The target is a PilZ domain-containing protein from Gammaproteobacteria.

Target sequence: MNASAPSPRQGILLLKIKDVNSLYISYMPFLKNGGLFAPTAQRYNLGDEVALLVTLIDESERLSVAGKVVWITPVGAQGNRTAGVGIQFNESSESEAARQRIEGLLAGSLTSERPTQTM

Starting nanobody, numbered sequentially along the chain: QVQLVESGGGLVQPGGSLRLSCAASGFTLSTYTTGWFRQDPGKEREFVAALARHFDMTAYADSVKGRFTISRDNAKNTLYLQMNNPKPEDTAVYYCARGRLFGSLDTVSGYDYWGQGTQVTVSS

A model of the two together, with the target as the first chain:
Amino acid sequence: MNASAPSPRQGILLLKIKDVNSLYISYMPFLKNGGLFAPTAQRYNLGDEVALLVTLIDESERLSVAGKVVWITPVGAQGNRTAGVGIQFNESSESEAARQRIEGLLAGSLTSERPTQTM
Amino acid sequence: QVQLVESGGGLVQPGGSLRLSCAASGFTLSTYTTGWFRQDPGKEREFVAALARHFDMTAYADSVKGRFTISRDNAKNTLYLQMNNPKPEDTAVYYCARGRLFGSLDTVSGYDYWGQGTQVTVSS
Repeated sequence: MNASAPSPRQGILLLKIKDVNSLYISYMPFLKNGGLFAPTAQRYNLGDEVALLVTLIDESERLSVAGKVVWITPVGAQGNRTAGVGIQFNESSESEAARQRIEGLLAGSLTSERPTQTM
Repeated sequence: QVQLVESGGGLVQPGGSLRLSCAASGFTLSTYTTGWFRQDPGKEREFVAALARHFDMTAYADSVKGRFTISRDNAKNTLYLQMNNPKPEDTAVYYCARGRLFGSLDTVSGYDYWGQGTQVTVSS
């Protein structure tokens, strides 16, 4: 939704997560209601409301969840950090479903062999 | 085998500084949430600081904010706790820990591997 309201500038943020390692890196389970880090060069302010449209791993899994910006890594951040925003999910049935789907994918894949971490 | 080995503890004077190290083996430190906890005799372990694997997000217990800094050296696979301006109340055994897949940053139950601990004593 791109209403005439002054903020947020981007109401919708598309996020494609192509594999379980990328999902692991992006998922923020420690945020209330859960969250995702979305790489982007678009500018945001803390507190901006965002609708995430997420395409997971096999493209048949899609999530739609609303949240707010709680973390920003700006373009050019030190340490070769990816520019982007951390989105905390709103409290909702959509957020609980997204968390359960993400955690199910991660638990099913990461509890199997992760060769670089368990050698 | 997953191991966490703390070092760098000892006696420090109030207002001084001390840096704790936690050498990790058997896993890559940067791909896990990690943290420091501390424990006084007869008390439960208390959260001190954590470093989330996501983009170096940090969290600190209120009692140490502005004084302690958590950091990581990926080349050495080592977690650090820089303790500036320590107080007698900071005297404790300090533990480093590795976070569970979905664990909270600031609870003991959020972590599944622990080091043996290193004693820090701040003279009164």

All structures and binding effects here come from computation, not measurement.

The first round tries G26A/F27E in the binder's CDR1, where neither residue keeps a steady contact with the target. Of the two designs, the starting one is predicted to bind far better, so it remains the working design. The variant cannot be placed reliably on the target. Losing a flexible glycine and an aromatic ring may disturb the loop's own shape.

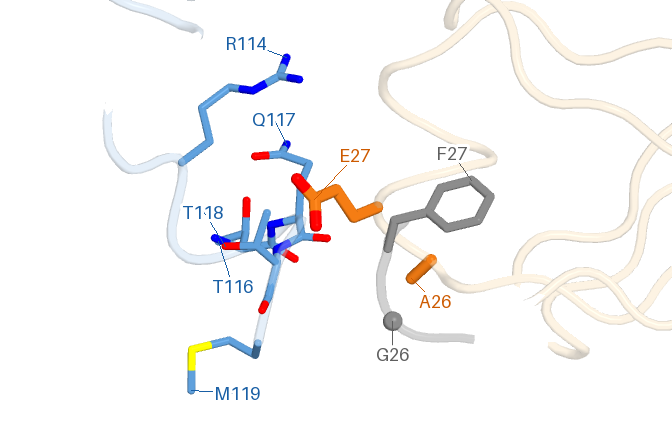
G26A/F27E laid onto the earlier pose near target R114 and T116 to M119, with old side chains gray, new ones orange and target residues blue. These views use one predicted model apiece and draw its polar contacts as dashes; only those that persist from model to model count as bonds in the text.

Next is R53M/D56G/L105F. In CDR2, R53 hydrogen-bonds to target Y24 and the Y24 and Y27 backbone, and D56 forms a salt bridge with target R81. In CDR3, L105 rests on target F30. The predicted result is a gain in binding, and this becomes the working design. M53 lies against target Y24, P29 and F30, G56 only grazes target W71, and F105 keeps the F30 contact while adding a backbone hydrogen bond to it. Covering this hydrophobic patch probably outweighs the lost polar contacts, though no single mutation can be credited.

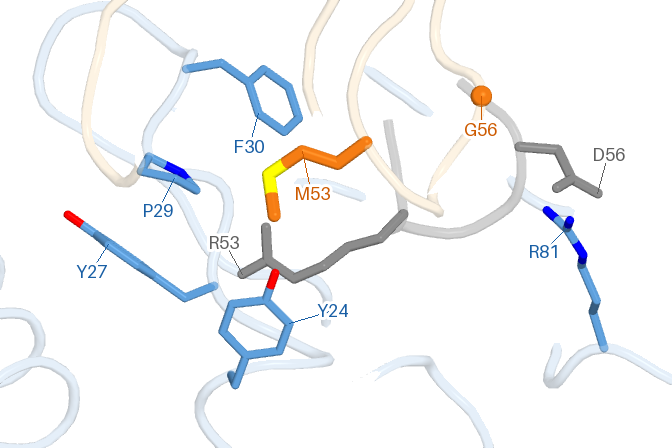
R53M and D56G with target Y24, Y27, P29, F30 and R81.

G99N changes a CDR3 glycine that has no lasting target contact. All told, the variant is predicted to bind far more weakly. N99 merely brushes target F30, which doesn't explain the loss; the loop may need glycine's small size or backbone freedom.

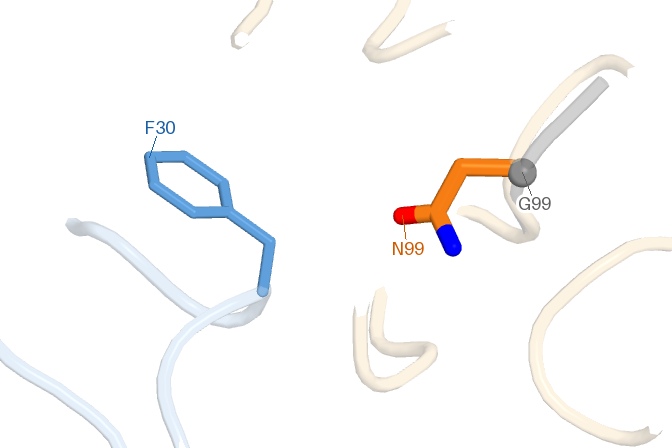
G99N beside target F30.

A52F/S104E alters a CDR2 alanine sitting against target F30 and a CDR3 serine that skims target P29 and F30. The working design is by far the better predicted binder of the two. No dependable binding mode emerges for the variant. A phenyl ring may not fit where a methyl did, or the glutamate may be unwelcome beside nonpolar residues.

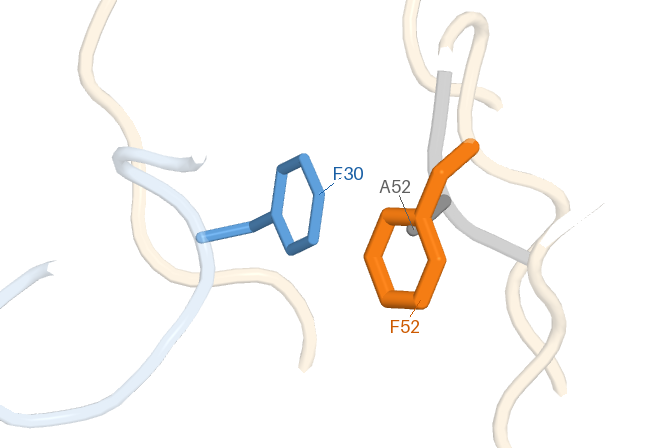
A52F beside target F30.

L101I swaps the CDR3 leucine leaning on target R114 for its isomer. Modelled binding shows a loss relative to the working design. I101 contacts target L110 instead, so branching closer to the backbone perhaps makes for a poorer fit.

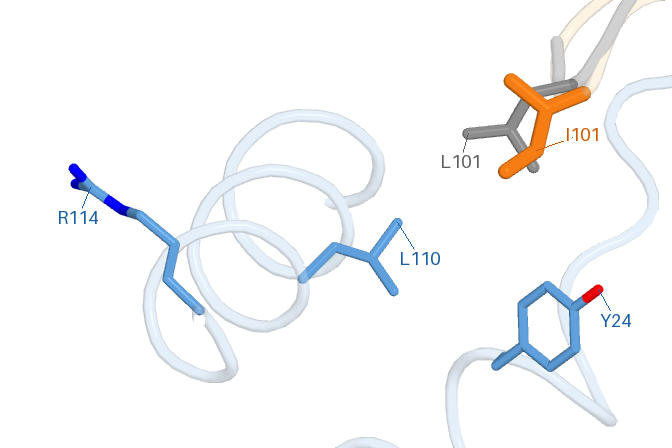
L101I with target Y24, L110 and R114.

Y32L/F105A replaces two binder rings: Y32 in CDR1 touches target R114, and F105 lies on target F30. Overall, the variant is expected to bind more weakly. L32 has no steady partner, while A105 retains both the F30 contact and the backbone hydrogen bond. Smaller side chains plausibly bury less surface, but either mutation could be responsible.

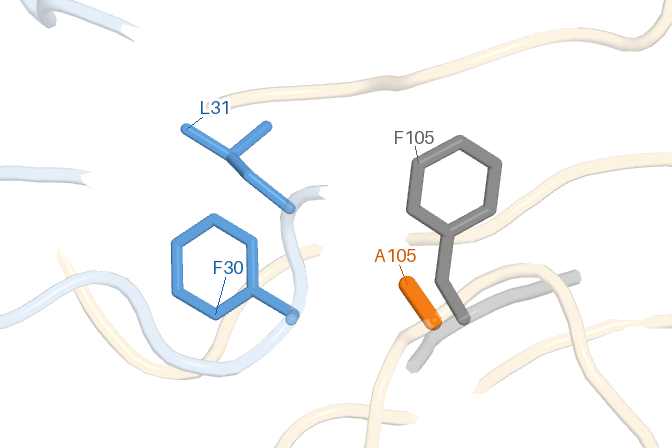
F105A with target F30 and L31.

H54F/M57K/T58A falls entirely in CDR2. H54 touches target I25 and hydrogen-bonds to its backbone, M57 nestles among target F30, L31 and W71, and T58 just reaches W71. Between the two, the prediction heavily favors the working design. The variant finds no convincing pose. Putting lysine's charge in a hydrophobic site and losing the histidine's hydrogen bond are both plausible causes.

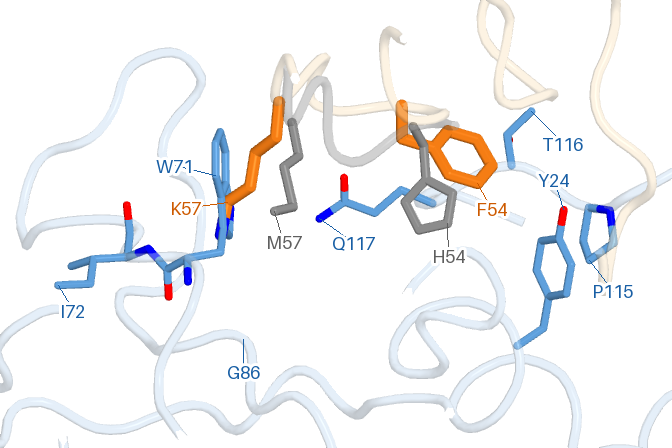
H54F and M57K laid onto the earlier pose, near target Y24, W71, I72 and P115 to Q117.

In T33I/F55D, T33 of CDR1 lightly touches target F30, while F55 of CDR2 contacts target Y27, M28, F30 and F37 and has a backbone hydrogen bond to R81. The computed result is a large loss of binding. The variant's position on the target is uncertain. Aspartate probably pays heavily for shedding water among those nonpolar side chains, although T33I may contribute.

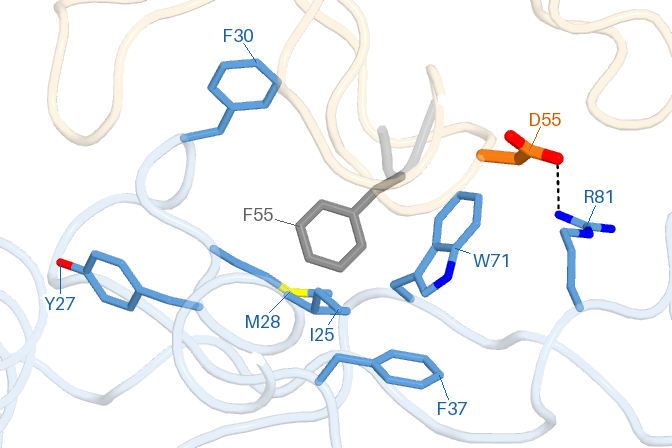
F55D with target residues including Y27, M28, F30 and F37.

M53G removes the binder side chain that spans target Y24, P29 and F30. Altogether, the variant is predicted to bind much more weakly. G53 keeps only a faint contact with F30. Since this mutation stands alone, it suggests that methionine's packing matters, though glycine could also loosen CDR2.

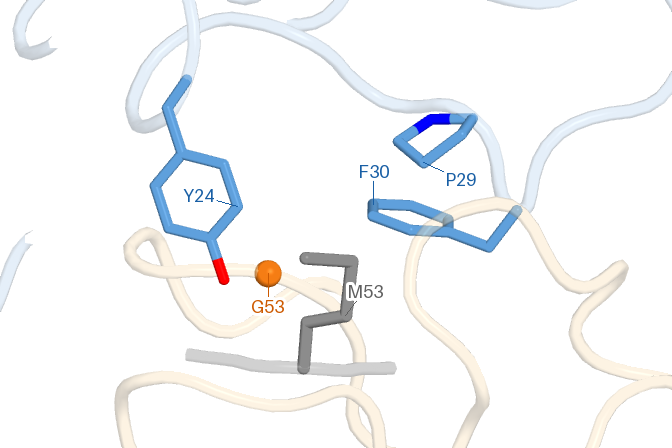
M53G with target Y24, P29 and F30.

L101D/S104E/F105V changes CDR3, where L101 meets target R114, S104 grazes target P29 and F30, and F105 sits on F30. Of the pair, the working design is modelled as much the stronger binder. The variant docks differently: D101 forms a salt bridge with target K18, E104 hydrogen-bonds to target T40 and Y44, and V105 lies against target I12 and L14. The added charges may suit the original hydrophobic site poorly, and the new contacts apparently don't compensate.

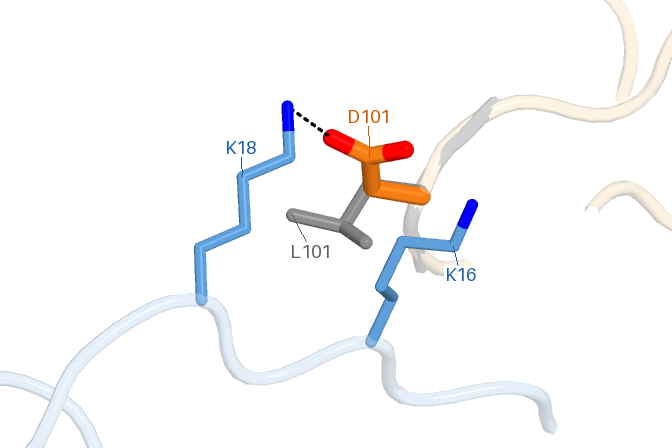
L101D with target K16 and K18, the old binder laid onto the new pose.

F102Y/G103D is also in CDR3. F102 fits among target Y27, P29, E103 and L106, and binder G103 brushes target P29 and F30. Predicted binding falls far below the working design's. No trustworthy pose results. The hydroxyl may crowd the ring's pocket, or aspartate may strain a turn that depends on glycine.

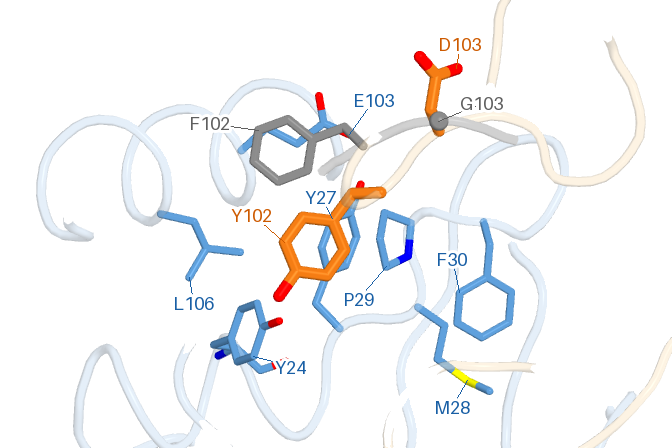
F102Y/G103D laid onto the earlier pose, near target Y27, P29, F30, E103 and L106.

L29F/F55H pairs a CDR1 position lacking steady target contact with the ring that lies against target Y27, M28, F30 and F37. All told, predicted binding is about the same, and the working design stays. Binder F29 still has no partner. H55 keeps the contacts with target F37 and R81 and adds a hydrogen bond to the target I25 backbone, possibly making up for reduced packing.

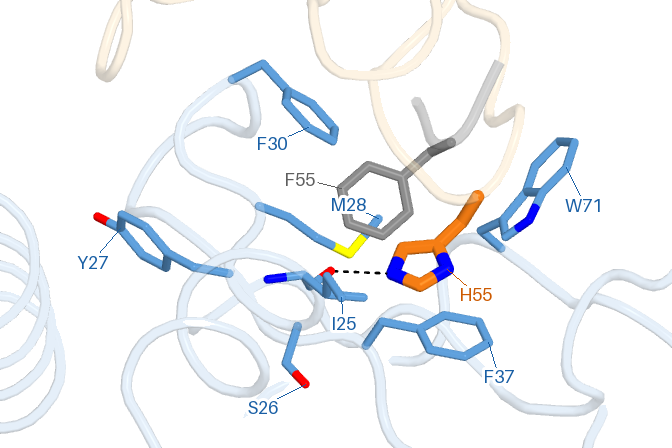
F55H with target I25 to M28, F30, F37 and W71.

The next round tries F55H alone, replacing that same ring beside target F37. Of the two, the variant is the better predicted binder, and it becomes the working design. H55 rests against target I25 and F37, hydrogen-bonds to the I25 backbone and retains the backbone bond to R81. Histidine seems to suit the site by offering a flat ring with a polar edge. By comparison, L29F appears to cancel the benefit, for reasons the contacts leave unclear.

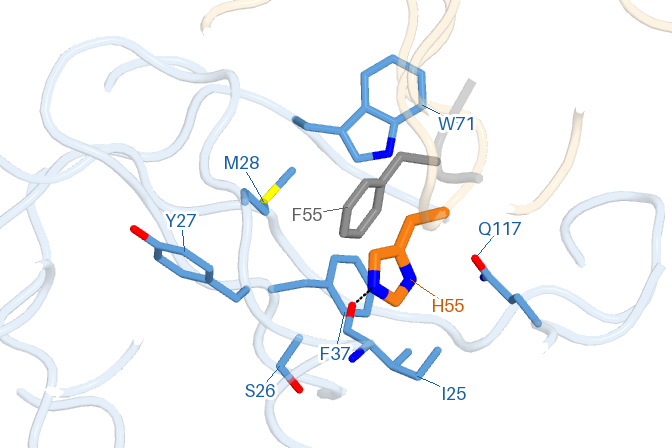
F55H with target I25 to M28, F37, W71 and Q117.

F102L changes the binder ring held among target Y27, P29, E103 and L106. The modelled result is a loss relative to the working design. L102 reaches only Y27 and E103, and binder H55 loses its packing against target I25. Leucine is hydrophobic too, but probably cannot fill the pocket as a phenyl ring does.

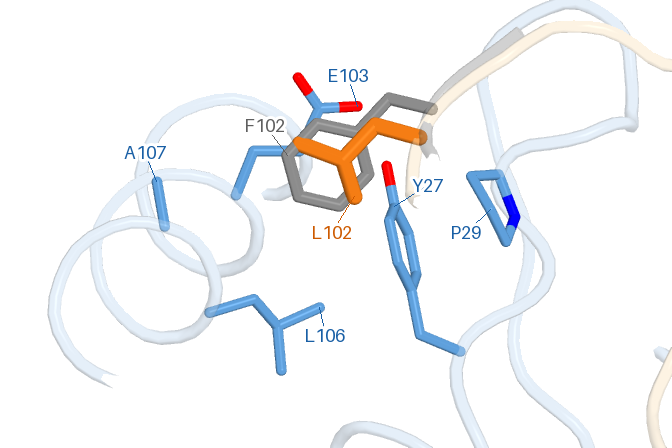
F102L with target Y27, P29, E103, L106 and A107.

G56S/S104V involves two marginal contacts, G56 with target W71 and R81, and S104 with target F30. Overall, the variant is predicted to bind more strongly, and both mutations join the working design. S56 now lies against R81, V104 reaches target L31 and K32, and binder M57 gains packing on F30, although H55 gives up its backbone bond to R81. Filling space at the rim likely helps, but the two contributions can't be separated.

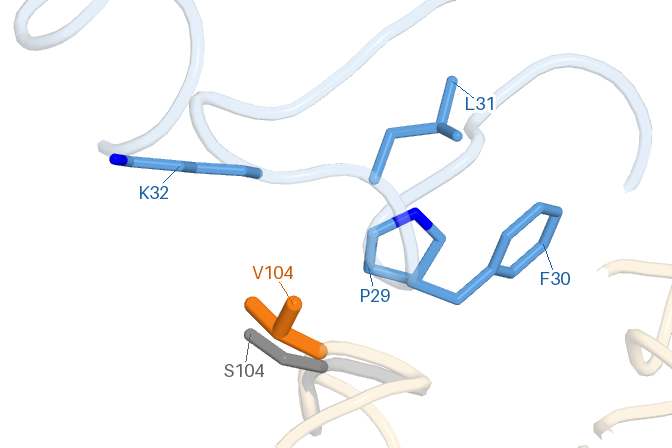
S104V with target P29, F30, L31 and K32.

F105Y adds a hydroxyl to the binder ring resting on target F30 and L31. Neither design is clearly the better predicted binder, so F105 stays. Y105 keeps the packing and backbone hydrogen bond with F30 but loses L31, while binder M53 and H55 regain contacts with target Y24 and R81, respectively. These shifts may simply balance out.

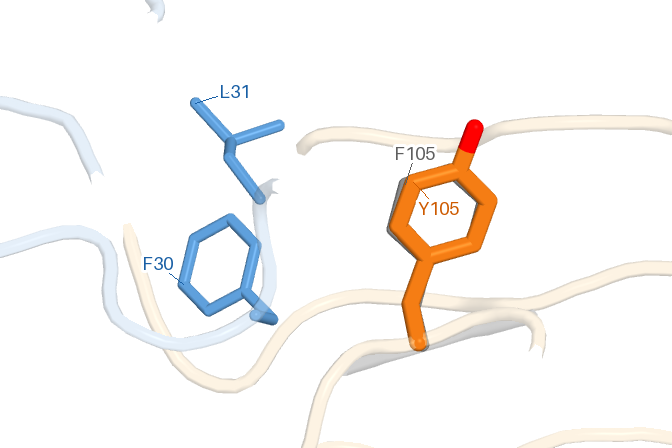
F105Y with target F30 and L31.

S56D/M57P alters CDR2, where S56 touches target R81 and M57 lies among target F30, L31 and W71. Computed binding shows a loss against the working design. D56 forms no salt bridge with R81 and only skims W71, P57 loses L31, and neighboring H55 loses its packing on target I25 and its backbone bond to W71. Proline may distort the loop, though the aspartate could share the blame.

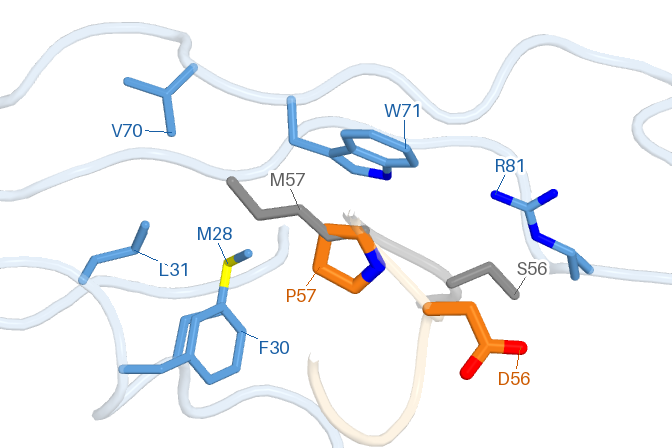
S56D/M57P with target residues including F30, L31, W71 and R81.

The best design overall is R53M/F55H/D56S/S104V/L105F, which has a confidently modelled interface and is predicted to bind far better than the starting nanobody.

Final sequence: QVQLVESGGGLVQPGGSLRLSCAASGFTLSTYTTGWFRQDPGKEREFVAALAMHHSMTAYADSVKGRFTISRDNAKNTLYLQMNNPKPEDTAVYYCARGRLFGVFDTVSGYDYWGQGTQVTVSS

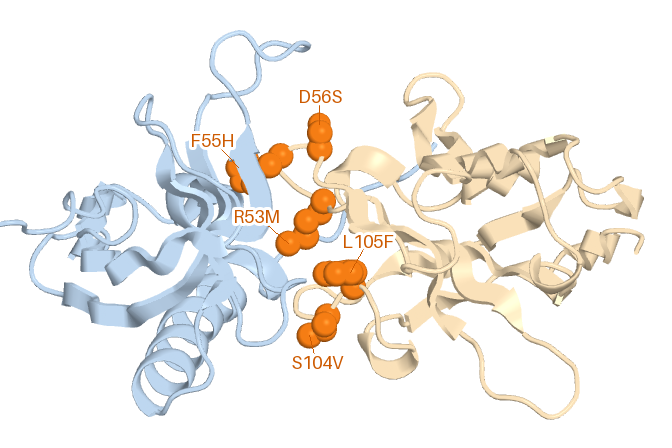
The whole final complex, with the target pale blue, the binder pale orange and side chains that differ from the start as orange spheres.

The predictions favor a binder that uses CDR2 and CDR3 to cover the largely hydrophobic surface around target P29 and F30. In CDR2, that means a small A52 against target F30, with long nonpolar side chains at M53 and M57, the latter reaching target L31 and W71. Histidines at binder positions 54 and 55 combine packing with hydrogen bonds to the target backbone at Y24 and I25, and a small, neutral S56 sits against target R81.

In CDR3, they favor leucine over isoleucine at 101, and phenylalanine at 102 for the pocket formed by target Y27, P29, E103 and L106. A compact nonpolar V104 meets target L31 and K32, and an aromatic residue at 105 covers target F30, with phenylalanine and tyrosine about equal.

They argue against trimming binder M53 or F102 and against asparagine in place of G99. Variants that put charges beside the hydrophobic patch, bulk at 52, proline at 57 or G26A/F27E in CDR1 are also predicted to bind worse, though those warnings come from combined mutations and are less certain for any one position.